Side-chain replacements in a minibinder against a VRR-NUC domain protein

The target is a VRR-NUC domain protein from unclassified Caudoviricetes.

Target sequence: MKLDKDRKYKVYGDLSKRGKCISEDAVHIGFVAWVRHHHYNEASLLLHPKNEGKRTHQQVAMDKKMGSITKGASDIIIPGNPAFVCELKRDDHTKSHWQPNQEEYLNIAADKGCFSCVAFGLDAAKEAFMDWINTTN

Starting binder sequence: SNLTPAEEKARRRSYLIRLAPILTLIAYDHLGGEDSEEILSTLRKINDAAFDADLEEFKKQAHKLIRLLDPEHAAKAQAAYDQVMGEYAQ

In silico complex, binder last:
């Protein structure tokens, strides 16, 4: 996965890792479970702006009218001062891709003062979260 | 018991949210980097039941997960389940 050299977001993970690794969905499940156990209050504020289940054509049209879907919105958003904004990717970055506007969203979030990052793998996501927690102490 | 219903729910949640990530990591070790919609769906239900302090749903989905794992990982998951649920019952 190619990262913009002028990026404003932080990068977590080992970009030299290669091989079989858990999916982005599995990284997401494991990360949320870990935050729920170790940091219950932050977990209570955690937002995942992803579609859950199937939607009809009418439901998709209504969601867009309501502004319920922001293009490129990050996988994890936790309100705070600063807010935590994190895109979750696989351990092997060559098996992951930017979806439309994801990198732009992270740059805009960083410009607005968020703790904005991409994390390659579950351990990287935990590290990013802990750096965020320690910054707000 | 000295616990109110809200305090009992919070105590129940604390044990379940401790157990859920342990089961999740055992399942990922079983998968070895492969993907499984059925295992991931079951893990979502486990983790949500834990967060909601829903003991009966948690038990149902945890036992389903154990049936989906190979014998080595099923034994590890069962041992972790028994340990944490035994502590909760005390």
């Amino acid at each position: 996965m190619k990262l913009d050299k002028d990026r404003k977001y932080k990068v977590y993970g080992d970009l030299s890792k290669r091989g079989k690794c858990i999916s982005e969905d599995a990284v997401h499940i494991g990360f949320v479970a870990w935050v729920r156990h170790h940091h219950y209050n932050e977990a209570s504020l955690l937002l995942h702006p992803k579609n859950e289940g199937k939607r009809t054509h009418q439901q998709v049209a209504m969601d867009k009218k309501m502004g319920s879907i922001t293009k490129g919105a990050s996988d994890i958003i936790i309100p705070g001062n600063p807010a935590f904004v994190c895109e979750l990717k696989r351990d092997d970055h060559t098996k992951s891709h930017w979806q439309p506007n994801q990198e732009e969203y992270l740059n805009i979030a960083a410009d607005k003062g968020c703790f904005s990052c991409v994390a390659f793998g579950l351990d990287a996501a935990k590290e990013a979260f802990m750096d965020w927690i320690n910054t707000t102490n | 018991s000295n616990l109110t219903p809200a305090e009992e729910k919070a105590r129940r949640r604390s044990y379940l949210i401790r157990l859920a990530p342990i089961l999740t990591l055992i399942a990922y070790d079983h998968l070895g980097g492969e993907d499984s919609e059925e295992i991931l769906s079951t893990l979502r239900k486990i983790n949500d039941a834990a967060f909601d302090a829903d003991l009966e749903e948690f038990k149902k989905q945890a036992h389903k997960l154990i049936r989906l794992l190979d014998p080595e990982h099923a034994a590890k998951a069962q041992a972790a389940y028994d340990q944490v649920m035994g502590e909760y019952a005390q």

Every structure and outcome here was computed, and no binding was measured.

The first variant combined T24→D and N47→D in the binder, and predicted affinity fell sharply. T24, in helix 1, had grazed the target's I29 and G30, while N47, in helix 2, had a backbone hydrogen bond with the target's R36. The variant could not be placed reliably on the target. A carboxylate at 24 may have been costly beside such nonpolar residues, but the two effects could not be separated, and the starting design remained the incumbent.

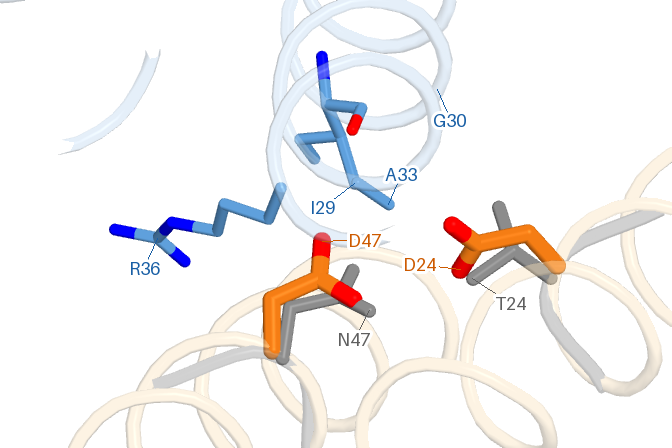
T24→D and N47→D laid onto the earlier design's pose, with old side chains in gray, new ones in orange and the target's I29, G30, A33 and R36 in blue. Each close-up shows one of several predicted models, with close polar atoms joined by dashes; the text follows the consensus of the predictions, so the two can differ.

I17→F, Y28→W and E34→Q together produced a large fall in predicted affinity. I17 had rested on the target's H37, Y28 had lain against its I22 and A26 while hydrogen bonding to the backbone of A26 and G30, and the loop residue E34 had paired with its K20. No trustworthy pose emerged. The replacements added bulk and removed both the tyrosine hydroxyl and a charge, any of which could have mattered.

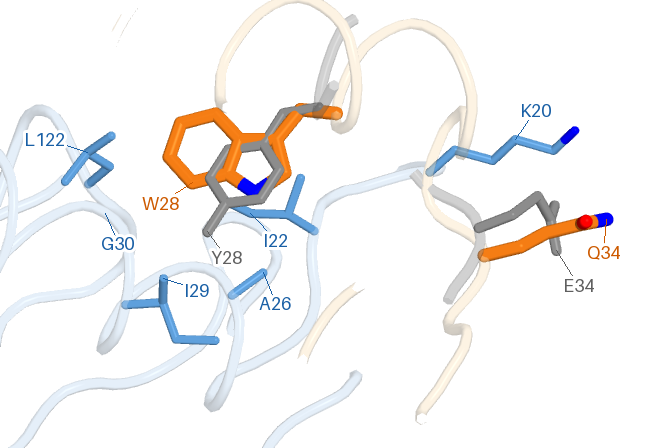
Y28→W and E34→Q near the target's K20, I22, A26 and G30.

With R13→I, G32→I and L40→H, predicted affinity dropped steeply. Originally, R13 leaned on the target's Y40, G32 just reached its K20, and L40 covered its A26 and I29. A polar histidine was plausibly a poor substitute on that greasy patch, though the complex was too uncertain to show it.

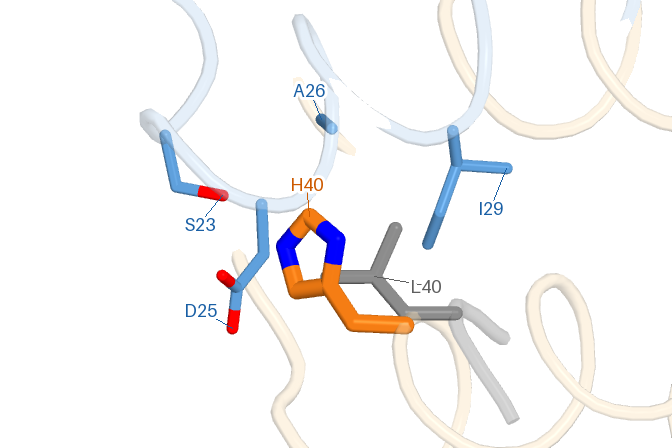
L40→H beside the target's S23, D25, A26 and I29.

Next came I17→Q, L40→Y and N47→Q, and predicted affinity ended far below the incumbent's. The binder's aliphatic contacts with the target's H37, A26 and I29 were handed to more polar side chains, and the residue bonded to R36 was lengthened. With no dependable placement, the cause stayed open.

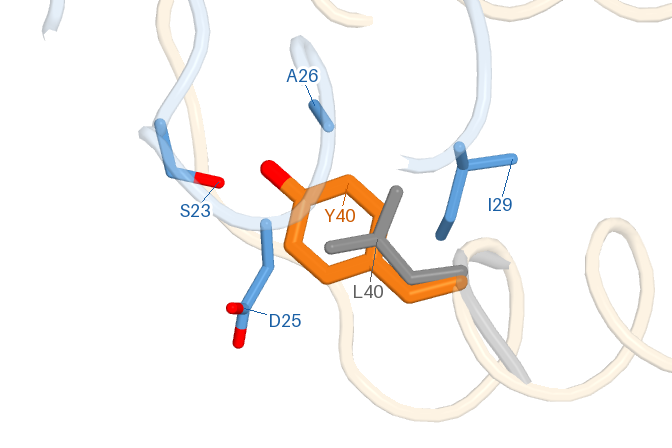
L40→Y laid onto the earlier design's pose, near the target's D25, A26 and I29.

The variant carrying P21→V, E34→M and R44→Y suffered a large loss of predicted affinity. Before the replacements, P21 touched the target's H37, E34 formed the salt bridge with its K20, and R44 lay across its I29. Two charged side chains were removed at once, and the model found no convincing arrangement for what remained.

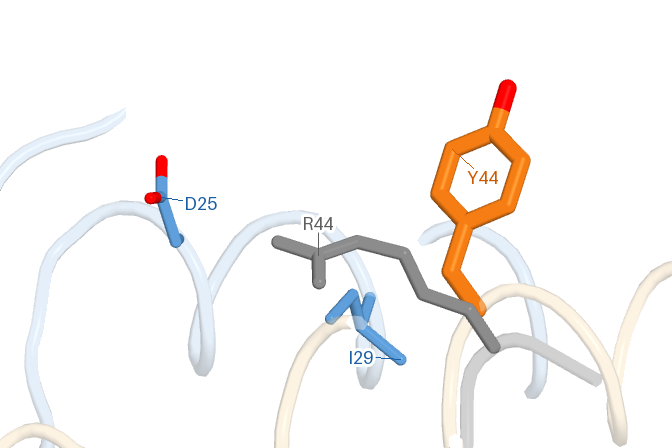
R44→Y next to the target's D25 and I29.

R18→F with P21→A lowered predicted affinity greatly. Both new side chains in helix 1 still touched the target's H37, as the old ones had. Elsewhere, the binder's R13 gained a hydrogen bond to Y40, its E34 settled against K20, and its Y28 traded contact with I22 for G30. These modest shifts did not explain so large a fall.

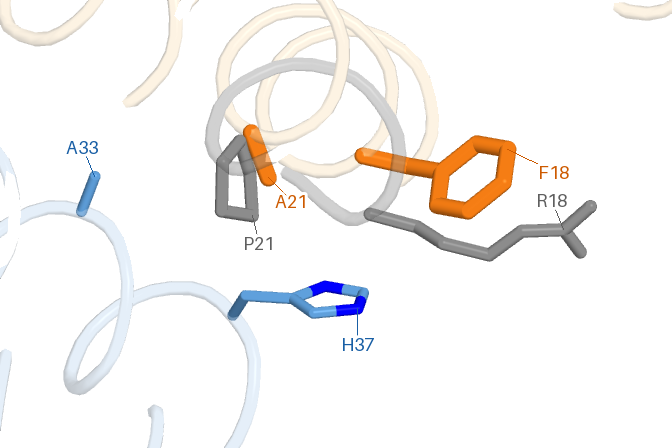
R18→F and P21→A with the target's A33 and H37.

Predicted affinity under D35→Q, R44→F and N47→D fell a long way. The loop residue D35 had only brushed the target's S23, whereas R44 and N47 had engaged its I29 and R36. The pose was unreliable. Although an aspartate near an arginine looks attractive, N47→D had now appeared in two heavy losses, neither of which tested it alone.

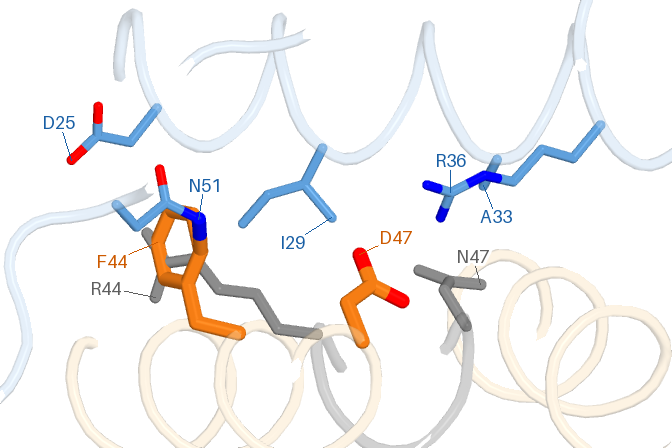
R44→F and N47→D near the target's D25, I29, A33 and R36.

For G32→E, R44→Q and F51→Y, predicted affinity fell. E32 reached the target's K20 no better than glycine had, and Q44 kept only a faint touch on its I29. At 51, in helix 2, tyrosine preserved the phenylalanine's contacts with the target's R36 and Y40 but exchanged A43 for a hydrogen bond to the backbone of S44. The binder's D35 also bonded to the target's S23. The added hydrogen bonds apparently did not repay the lost packing.

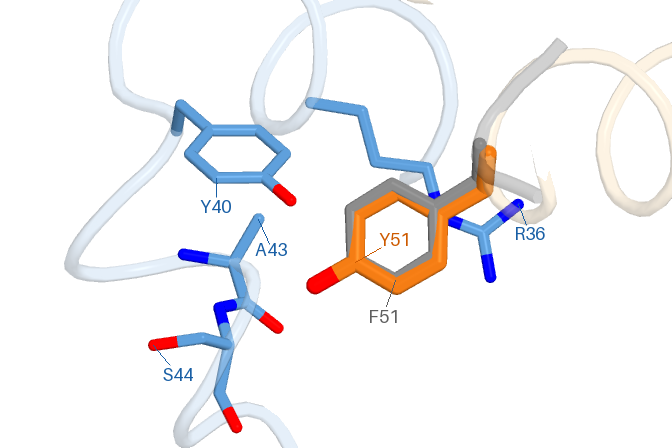
F51→Y among the target's R36, Y40, A43 and S44.

Pairing I17→V with R18→I sent predicted affinity down sharply. Both original residues had rested on the target's H37, and the variant had no credible pose. Shorter, beta-branched side chains may have failed to reach the histidine, and they are also less at home in a helix.

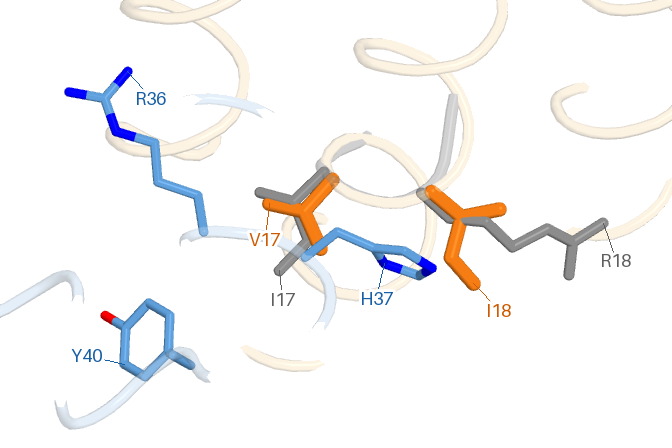
I17→V and R18→I laid onto the earlier design's pose, by the target's R36, H37 and Y40.

With E8→K and I17→L, predicted affinity rose. Position 8 made no lasting contact with the target in either form. Where I17 had touched only the target's H37, L17 also reached R36 and Y40. Leucine branches farther from the backbone than isoleucine, which probably helped it spread across these side chains, although the charge reversal at 8 may have contributed. This variant became the incumbent.

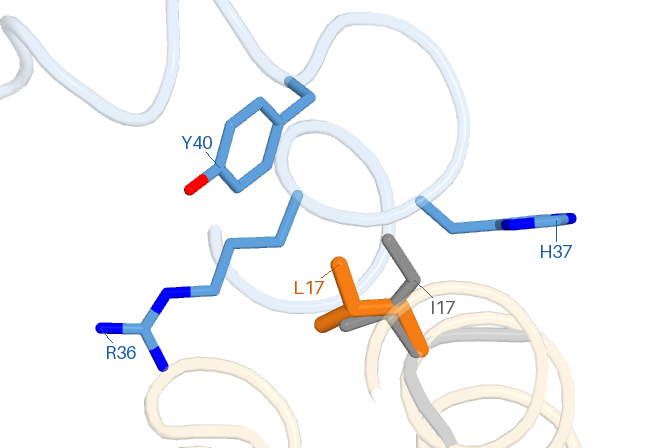
I17→L against the target's R36, H37 and Y40.

S14→A, Y28→L and G32→I, added to that design, raised predicted affinity. Position 14 stayed clear of the target. L28 kept the tyrosine's contacts with the target's I22 and A26 without its hydrogen bonds, and I32 lay against the target's K20, which glycine had scarcely reached. Meanwhile, the binder's E34 lost its salt bridge, L17 slipped off the target's H37, and the binder's E37 came close to the like-charged target residue D25. Better nonpolar packing or a steadier helix 1 may have outweighed those costs. All three replacements were carried forward.

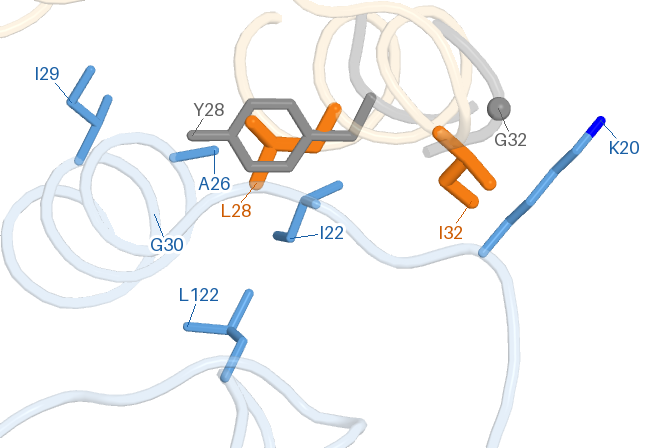
Y28→L and G32→I near the target's K20, I22 and A26.

S41→Q left predicted affinity essentially unchanged. Neither side chain at this helix 2 position made a persistent contact with the target, so the incumbent kept its serine.

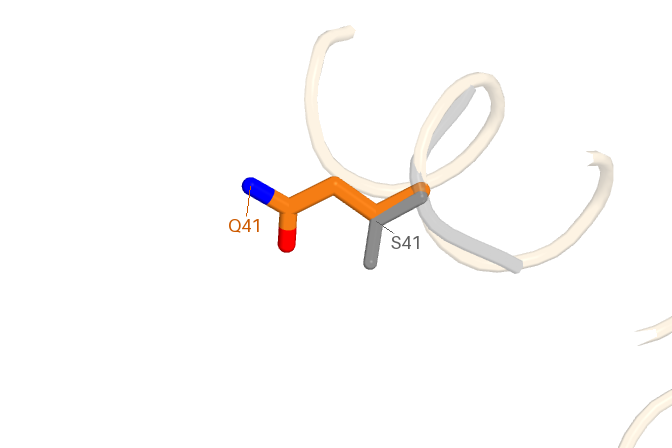
S41→Q, with no target residue close enough to be drawn.

After L17→P and F51→M, predicted affinity was much lower. Proline gave up the leucine's contacts with the target's R36 and Y40, leaving a backbone hydrogen bond with H37, and it may have distorted helix 1. M51 held the target's R36 but not Y40 or A43. The binder's R13 also left Y40, so the target's tyrosine was uncovered from several sides at once.

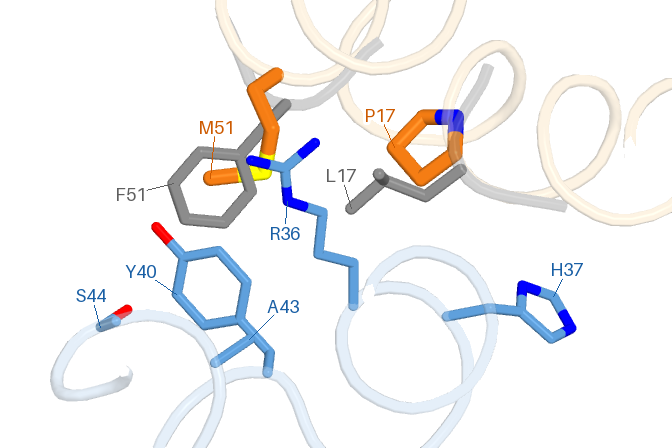
L17→P and F51→M around the target's R36, H37, Y40 and A43.

L17→M alone reduced predicted affinity. Methionine still touched the target's R36 and had a backbone hydrogen bond with H37, but it lost Y40. The binder's R13, R18 and P21 also came away from the target's Y40, H37 and A33, respectively. This suggested that leucine's shape helped seat the whole stretch of helix, and that hydrophobicity by itself was not enough.

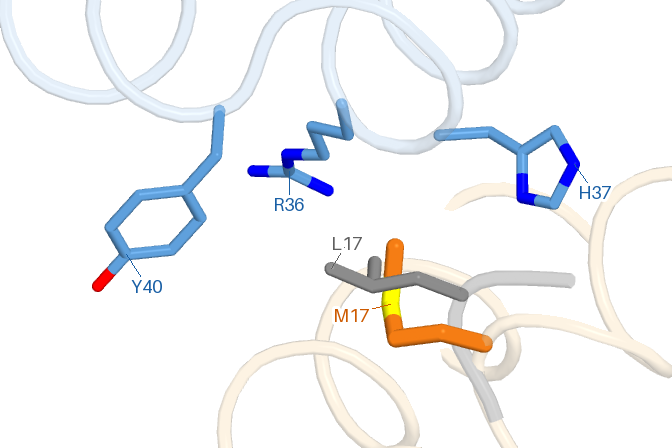
L17→M beside the target's R36, H37 and Y40.

Predicted affinity with L28→V fell below the incumbent's. Valine retained the target's I22 but no longer reached A26, and the binder's I32 shifted from the target's K20 to I22. The side chain was probably too short to cover the patch that leucine had spanned.

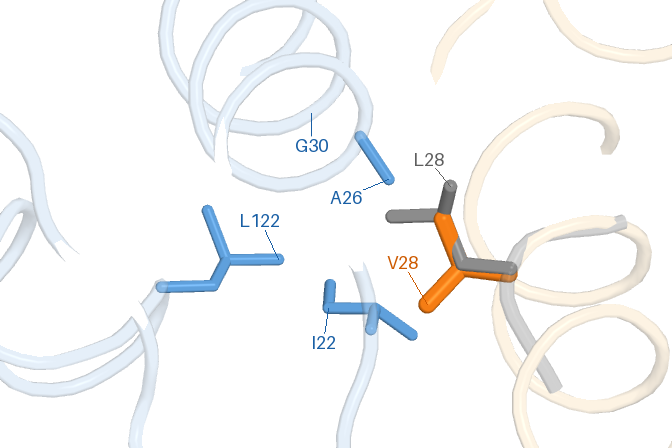
L28→V near the target's I22 and A26.

The combination of R13→Q, R18→K and F51→M brought a fall in predicted affinity. Q13 stayed on the target's Y40 and added a hydrogen bond to it, and K18 stayed on its H37. M51 touched the target's R36 and Y40 but missed A43. Losing the broad, flat ring at 51 was a plausible cause, though this variant did not isolate it.

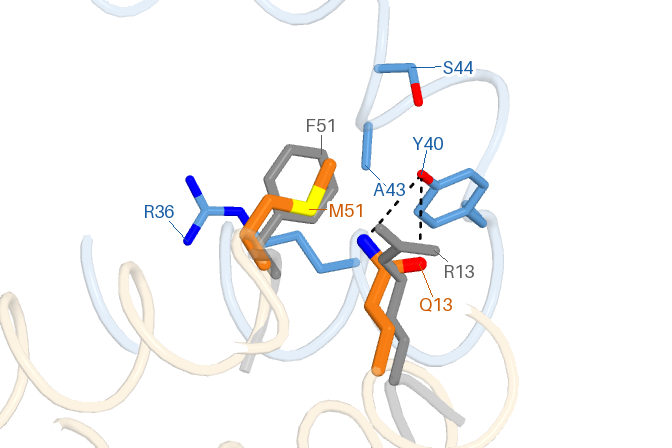
R13→Q and F51→M with the target's R36, Y40 and A43.

R44→H together with F51→Q cut predicted affinity severely. In the incumbent, R44 both lay on the target's I29 and formed a salt bridge with its D25, and histidine kept only the I29 contact. Q51 retained the target's R36 but lost Y40 and A43. The binder's E37 moved away from the target's D25, yet any relief of repulsion seemed small beside the lost ion pair and aromatic contact.

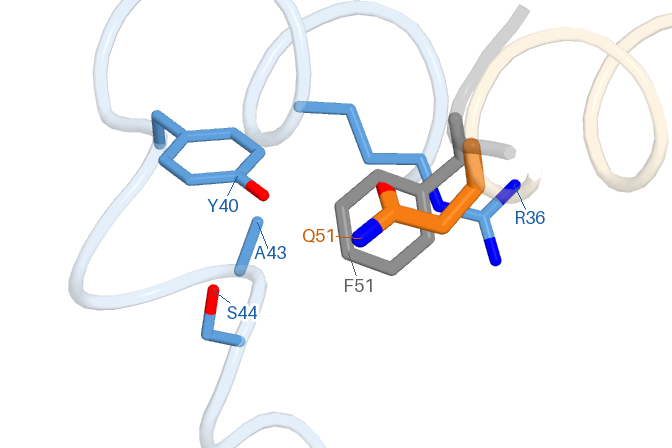
F51→Q near the target's R36, Y40 and A43.

When P21→E was made on its own, predicted affinity rose. Proline had touched the target's A33 and H37, whereas glutamate lay along W34 and H37 and hydrogen bonded to H38. The binder's L17 regained the target's H37, and its T24 settled onto I29 and A33. The longer side chain probably helped by laying its carbons against the rings while offering its carboxylate to a histidine, and removing proline may also have relaxed helix 1. The variant took over as the incumbent.

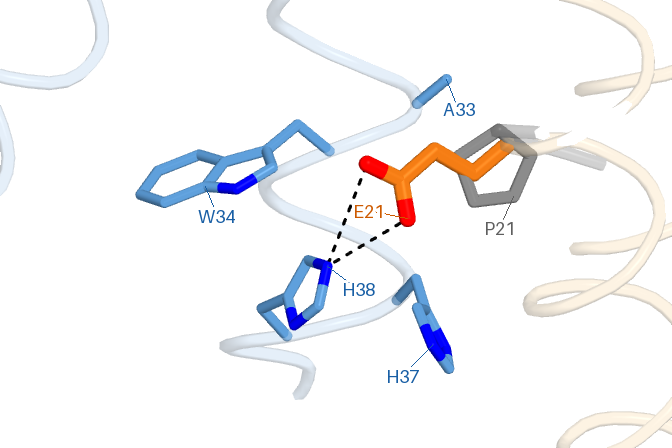
P21→E with the target's A33, W34, H37 and H38.

With E21→V, L28→Y and F51→D, predicted affinity fell heavily. V21 touched the target's A33 and H37 but lost W34 and H38. Y28 kept the target's I22 and A26, reached L122 and restored the backbone hydrogen bonds to A26 and G30. D51 formed a salt bridge with the target's R36 while abandoning Y40 and A43. The binder's L17 also lost the target's Y40, and its T24 lost I29 and A33. The new polar bonds apparently could not offset so much lost packing.

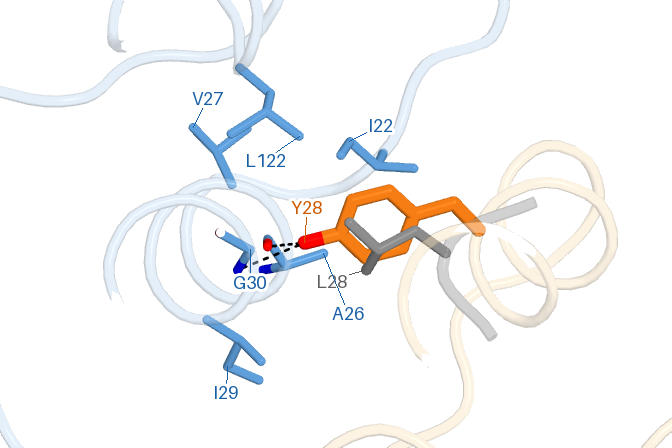
L28→Y near the target's I22, A26, G30 and L122.

The best design overall was therefore the P21→E variant, which also carried E8→K, S14→A, I17→L, Y28→L and G32→I. Its interface was modelled with confidence, and its predicted affinity was far above that of the start.

Final binder sequence: SNLTPAEKKARRRAYLLRLAEILTLIALDHLIGEDSEEILSTLRKINDAAFDADLEEFKKQAHKLIRLLDPEHAAKAQAAYDQVMGEYAQ

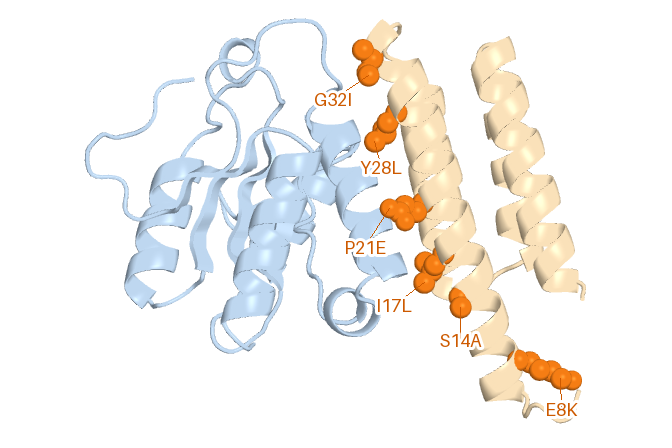
The final complex, with the target in pale blue, the binder in pale orange and the side chains that differ from the start as orange spheres.

Taken together, the predictions favored a binder that covered the target's R36, H37 and Y40 closely. That meant leucine at binder position 17 and phenylalanine at 51, flanked by R13 and R18, with glutamate at 21 reaching the target's W34 and H38. On the target's nonpolar patch of I22, A26, I29 and A33, they favored leucine at binder position 28, supported by T24, L40 and L43. The best design also paired the binder's R44 with the target's D25, and its N47 and D48 with the target's R36, though none of these was tested alone.

The predictions argued most directly against methionine at 17, valine at 28 and proline at 21. Every variant that replaced R18, L40, R44, N47 or F51 also lost predicted affinity, always alongside other changes, so those residues looked safer kept. Above all, the modelled results discouraged giving up well-fitted nonpolar contact for an extra hydrogen bond or salt bridge.